Designing a minibinder for the bacterial UPF0235 protein ASC75_05455

How does a binder grip a surface made largely of small side chains and exposed backbone? This site on the bacterial UPF0235 protein ASC75_05455 combines an alanine-rich helix, a short loop between strands and the start of the chain, with charged groups scattered among them. The binder brings two helices and 79 residues to the task. All structures and binding effects described here are computed, and none has been measured.

Target sequence: MAGFFRECRDGVEVFVRLTPRAAKDAVEGLETTADGRSHLAARVRAVPEKGEANAALERLLAASLGIPKKSVSVVAGGTSRLKTVRIVGHPGDLAPGLALLAGRKA

Starting binder: SAFRQMIAFIILYLTLVRRNTRKALRANREALQAGEITRREARENLRRRREIVRQDLAFLRRYIRRMLRKIRRQARANR

Mutations always refer to the binder. Each variant is made from the parent, meaning the best design so far, and is compared with it.

Q: N45, in the binder's second helix, hydrogen-bonds to the backbone of target A34 and rests against D35. Does N45Y weaken predicted binding?

A: Yes, greatly. Tyrosine lies along target A34, D35 and G36 without that hydrogen bond, while binder A27 loses target A34 and binder R48 loses target R37. The ring probably disrupts a fit suited to a short amide.

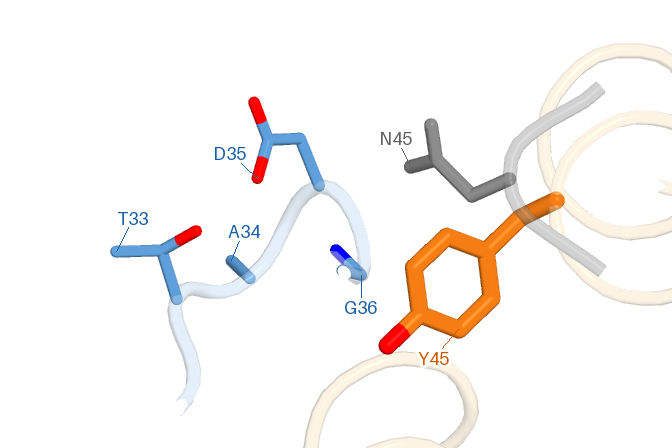
N45Y beside target T33, A34, D35 and G36, with the old side chain gray, the new one orange and target residues blue. Each close-up shows one of several predicted models, with close polar atoms joined by dashes; only those that persist from model to model count as bonds in the text.

Q: I52, also in the second helix, only grazes target G3 and G36. If I52A is the sole change, does predicted binding stay the same?

A: Yes, about the same. Alanine just brushes target M1, and the larger side chain apparently contributes little in this parent, which is retained.

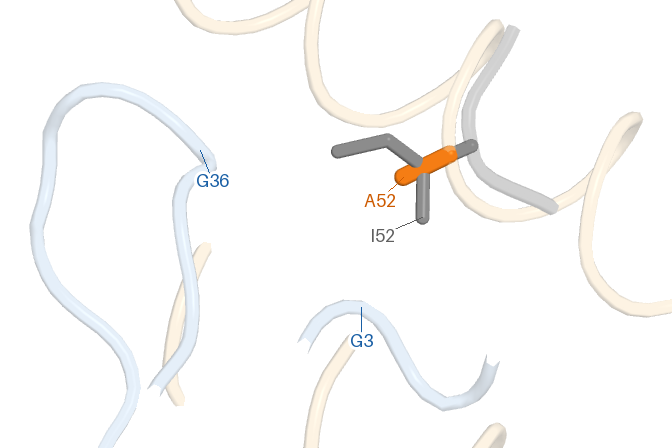
I52A with target G3 and G36.

Q: Binder N45 bonds to the backbone of target A34, and binder Q55 lies against target M1. Is N45Y/Q55M favourable?

A: No, it is predicted to be very unfavourable. Tyrosine touches target D35 and G36 but again lacks the backbone bond, and methionine hardly reaches target M1. N45Y alone does similar damage, so it is the likely cause.

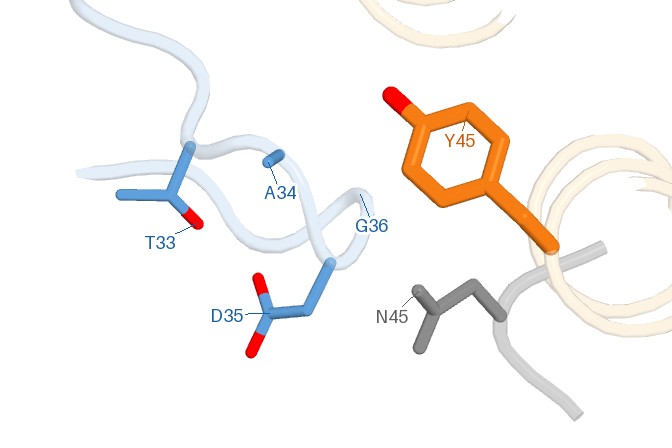
N45Y with the target segment from T33 to G36.

Q: R66, late in the binder's second helix, touches and hydrogen-bonds to target H90 and forms a salt bridge with D93. Does R66N weaken binding?

A: Yes, modelled binding falls. Asparagine makes no lasting contact with the target, probably because it is too short to span the gap.

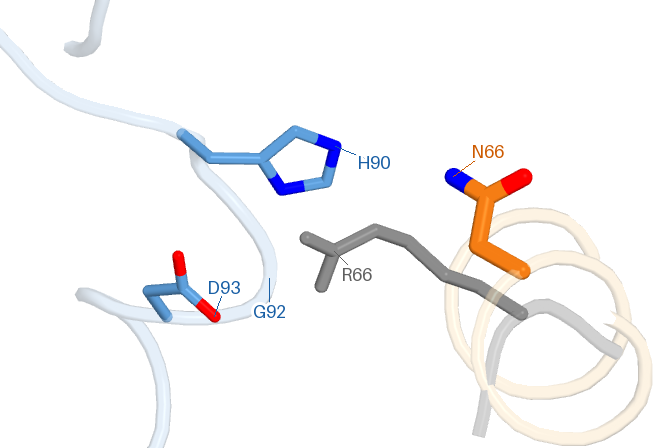
R66N near target H90, G92 and D93.

Q: Take the same arginine, engaged with target H90 and D93. With R66Y as the only difference, would binding remain the same?

A: No, it is predicted to increase, and this variant becomes the parent. Tyrosine lies against target H90, G92 and D93 and hydrogen-bonds to D93. Elsewhere, binder I52 meets target G36, binder Y63 meets target P96, and binder D56 bonds to the backbone of target G3. A broad ring with a polar tip seems to more than repay the lost salt bridge.

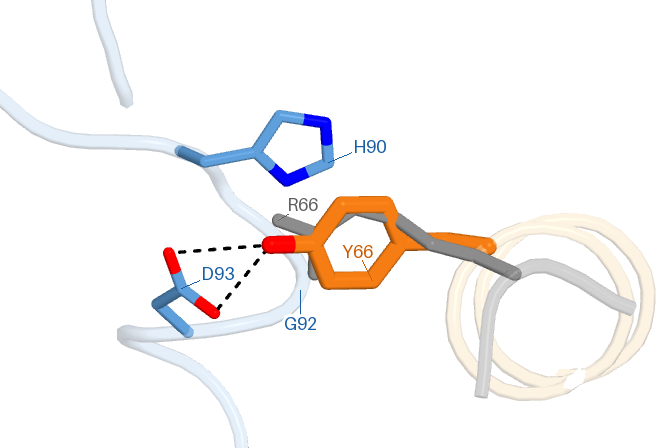
R66Y near target H90, G92 and D93.

Q: Binder I52 now touches target G36, while F59, further along the same helix, sits among target F5, E7, P91 and A95. Could you say whether I52Q/F59D helps?

A: It does not, and the predicted loss is large. Glutamine touches target G3. Aspartate contacts target M1 and bonds to its backbone, but lies near the negative charge of E7. Lost aromatic packing and charge repulsion are plausible causes, although the glutamine may share the blame.

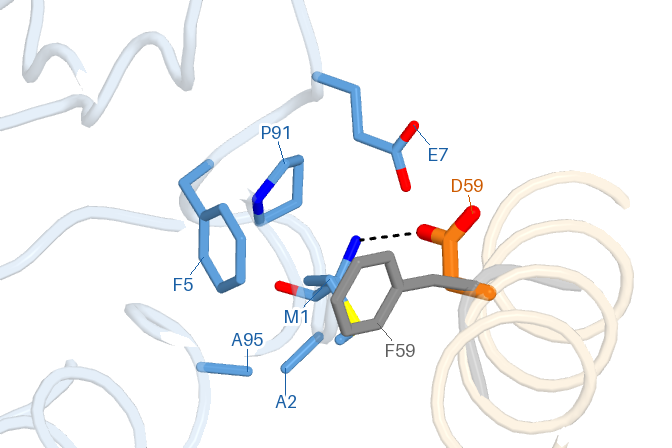
F59D among target M1, A2, F5, E7, P91 and A95.

Q: In the binder's second helix, R48 bonds to the backbone of target D35 and leans on target R37 despite their like charges. Binder I52 touches target G36. Does R48K/I52M weaken binding?

A: Yes, the computed drop is severe. Methionine reaches target G36 and R37, but lysine finds no stable partner, and binder N45 loses its contact with target D35. Positive charge alone seems unable to replace arginine's flat, hydrogen-bonding end group, though neither mutation is tested separately.

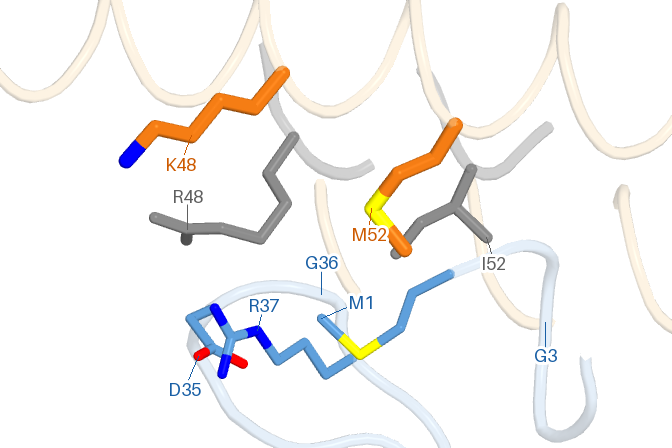
R48K/I52M with target M1, G3, D35, G36 and R37.

Q: F9, in the binder's first helix, covers target A95, P96 and A99. R62, in the second, forms a salt bridge with target E7. Would F9L/R62M leave binding unchanged?

A: No, it is expected to decrease. Leucine keeps target A95 and P96 but misses A99, and methionine trades the salt bridge for contact with target P91. Binder D56 also loses its bond to target G3. Either the reduced coverage or the missing charge pair could be responsible.

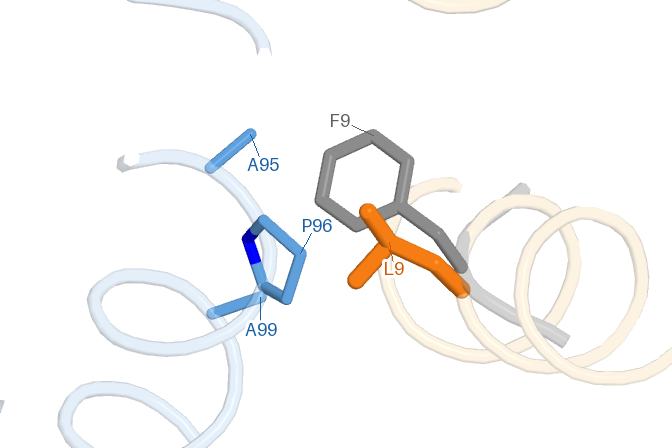
F9L against target A95, P96 and A99.

Q: In the binder's first helix, A27 touches target A34 and A31 has no consistent partner. Is A27L/A31K a favourable change?

A: Yes, predicted binding improves, and both mutations join the parent. Leucine contacts target T33 and A34, and lysine also reaches A34, although binder I52 eases away from target G36. Longer side chains probably enclose this end of the loop better, but the credit cannot be divided between them.

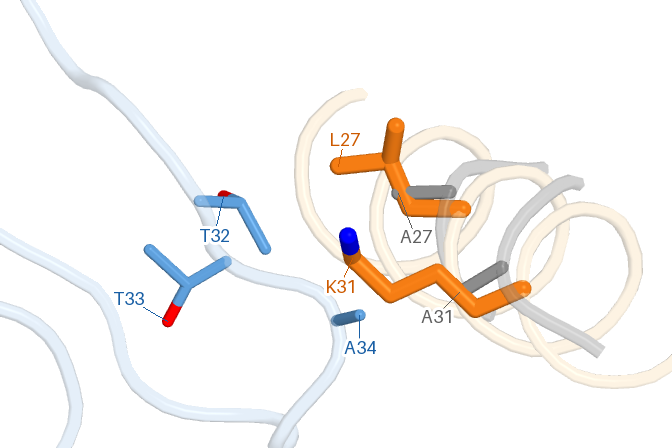
A27L/A31K beside target T32, T33 and A34.

Q: N20, in the binder's first helix, touches target L30 and T32 and hydrogen-bonds to T32 and S38. Does N20S weaken binding?

A: No, it strengthens predicted binding and is carried forward. Serine only skims target A2, L30, T32 and S38, so the contacts do not explain the gain. One possibility is that asparagine's hydrogen bonds fail to repay the cost of removing its amide from water.

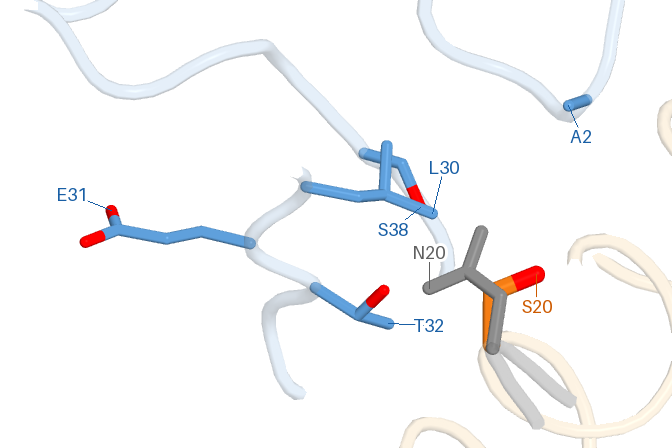
N20S with target A2, L30, E31, T32 and S38.

Q: Binder A24, in the first helix, grazes target T32, T33, A34 and G36, and binder R62 pairs with target E7. Would binding hold steady with A24L/R62V?

A: No, modelled binding declines. Leucine settles against target A34 and G36, and binder N28 gains a bond to the backbone of A34. However, valine makes no sustained contact, and binder Y13 loses target F5. Both variants that remove the E7 salt bridge fare worse, which suggests that it matters, though each includes another mutation.

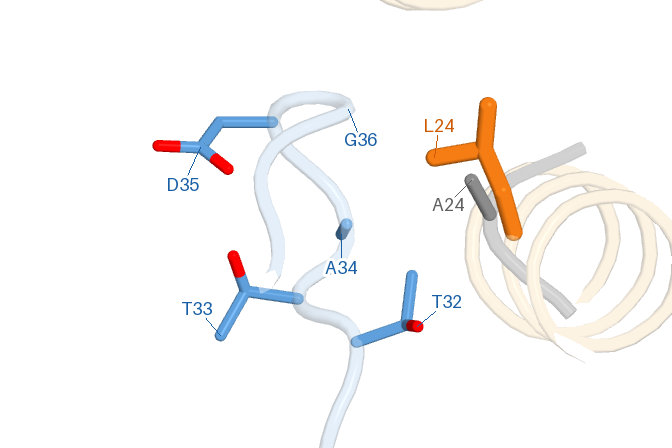
A24L along the target segment from T32 to G36.

Q: Binder R48 engages target D35 and R37, while binder I52 now only brushes target A2, G3, G36 and R37. Is R48D/I52L favourable?

A: No, the prediction is unfavourable. Neither new side chain stays in contact with the target. Binder N45 also loses target A34 and D35, and binder L27 loses target T33. Aspartate might seem a natural partner for R37, but it is short and cannot donate arginine's hydrogen bond, which may loosen the hold on the whole loop.

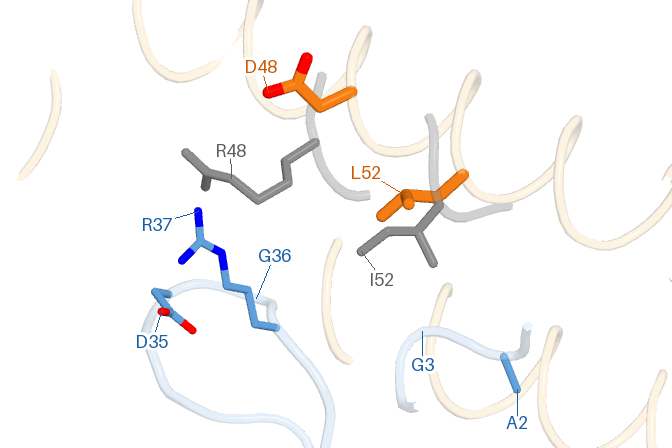
R48D/I52L with target A2, G3, D35, G36 and R37.

Q: K23, in the binder's first helix, rests on target T32. Does the charge reversal K23E weaken binding?

A: No, predicted binding looks unaffected, and the parent stays. Glutamate touches target T32 too, suggesting that this contact with a neutral residue depends little on charge.

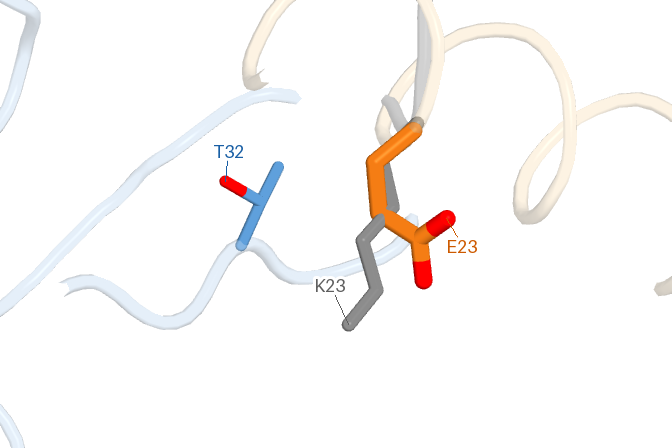
K23E beside target T32.

Q: Binder L27 touches target T33 and A34. Binder Y66 lies against target H90, G92 and D93 and bonds to D93. If L27F/Y66R were the only difference, would binding remain the same?

A: Yes, it is computed to be about the same, so the parent is kept. Phenylalanine adds contact with target T32. Arginine touches target H90 and restores the D93 salt bridge, while binder Y63 loses target P96. Since tyrosine beats arginine in the earlier comparison, a gain at 27 may offset a loss at 66.

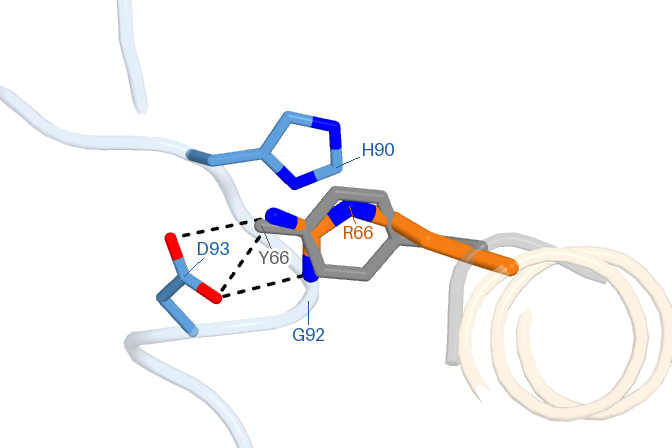
Y66R near target H90, G92 and D93.

Q: Binder N28, in the first helix, hardly reaches target A34, whereas binder Y66 covers target H90, G92 and D93. Could you say whether N28L/Y66S is favourable?

A: It is predicted to be unfavourable. Leucine remains at the fringe of target A34, serine has no steady partner, and binder Y63 again loses target P96. The result echoes R66N and suggests that position 66 needs reach.

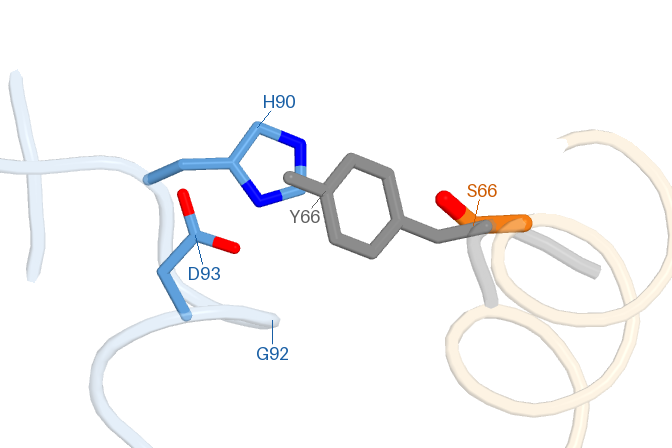
Y66S near target H90, G92 and D93.

Q: Q55, in the binder's second helix, lies against target M1. Does Q55K weaken binding?

A: No, modelled binding is essentially unchanged, and the parent stands. Lysine only skims target M1, and binder Y13 loses target F5. Neither contact appears to be essential.

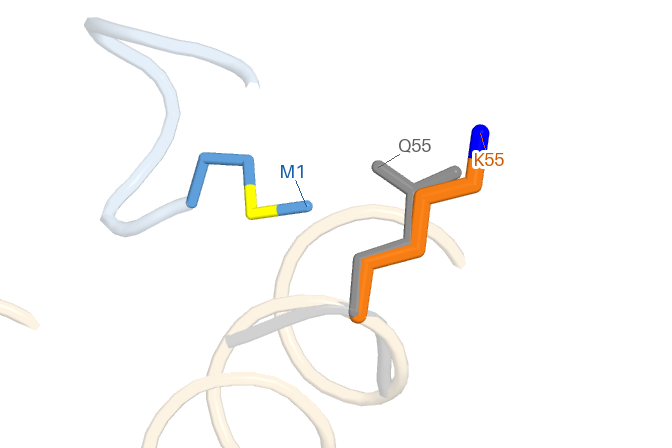
Q55K beside target M1.

Q: Binder F59 sits among target F5, E7, P91 and A95. With F59D alone, would binding stay the same?

A: No, it is predicted to decrease. Aspartate gives up the ring's packing and sits close to target E7, and binder Y13 loses target F5. A largely nonpolar patch with an acidic neighbour is probably a poor home for a carboxylate.

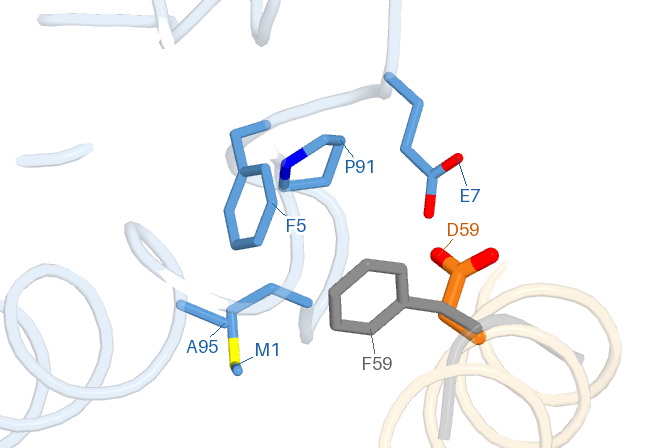
F59D among target M1, F5, E7, P91 and A95.

Q: L16, in the binder's first helix, contacts A99 and A102 on the target helix. Is L16I favourable?

A: It is predicted to be neutral and is not carried forward. Isoleucine touches the same target alanines, so this surface seems to accept either branching pattern.

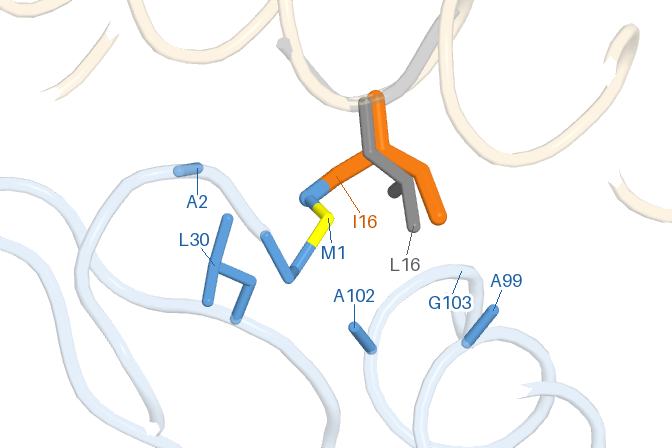
L16I with target residues including L30, A99, A102 and G103.

The best design overall carries N20S/A27L/A31K/R66Y. Its predicted binding is far better than that of the starting binder, and its interface is modelled with confidence.

Final binder: SAFRQMIAFIILYLTLVRRSTRKALRLNREKLQAGEITRREARENLRRRREIVRQDLAFLRRYIRYMLRKIRRQARANR

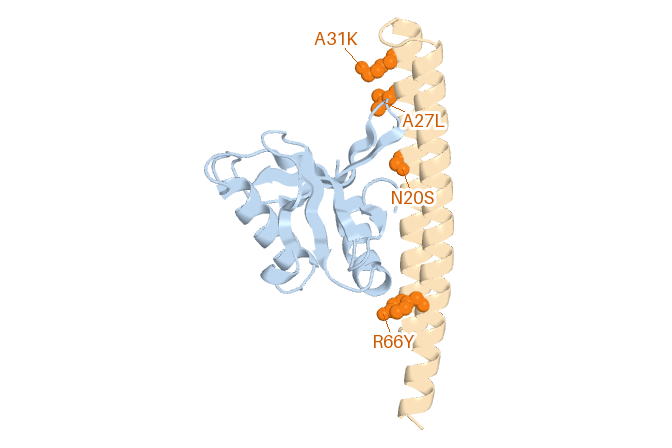
The final complex, with the target pale blue, the binder pale orange and the side chains that differ from the start as orange spheres.

Against the target helix and the patch beside it, the predictions favour nonpolar coverage from binder F9, L12, L16, F59 and Y63. Isoleucine serves as well as leucine at 16, whereas aspartate at 59, near target E7, is best avoided. Position 66 appears to need a side chain that reaches target H90 and D93: tyrosine is preferred, arginine is workable, and variants with short polar residues fall behind. Binder R62 and K70 supply salt bridges to target E7 and D93, respectively. The first is supported by paired mutations, and the second is untested.

Around the target loop, the predictions favour keeping the backbone hydrogen bonds made by binder N45 and R48, so avoid tyrosine at 45 and be wary of lysine or aspartate at 48. Binder Y13, R49 and D56 also bond to target backbone, though no variant probes them. Leucine at 27 together with lysine at 31 is preferred to a pair of alanines, and serine at 20 is preferred to asparagine despite touching less. Positions 23 and 55 tolerate the charge changes tried, and 52 accepts alanine in the starting design. Overall, the predictions favour a binder that covers the target's small side chains with larger, mostly nonpolar ones while keeping well-placed hydrogen bonds to its exposed loop.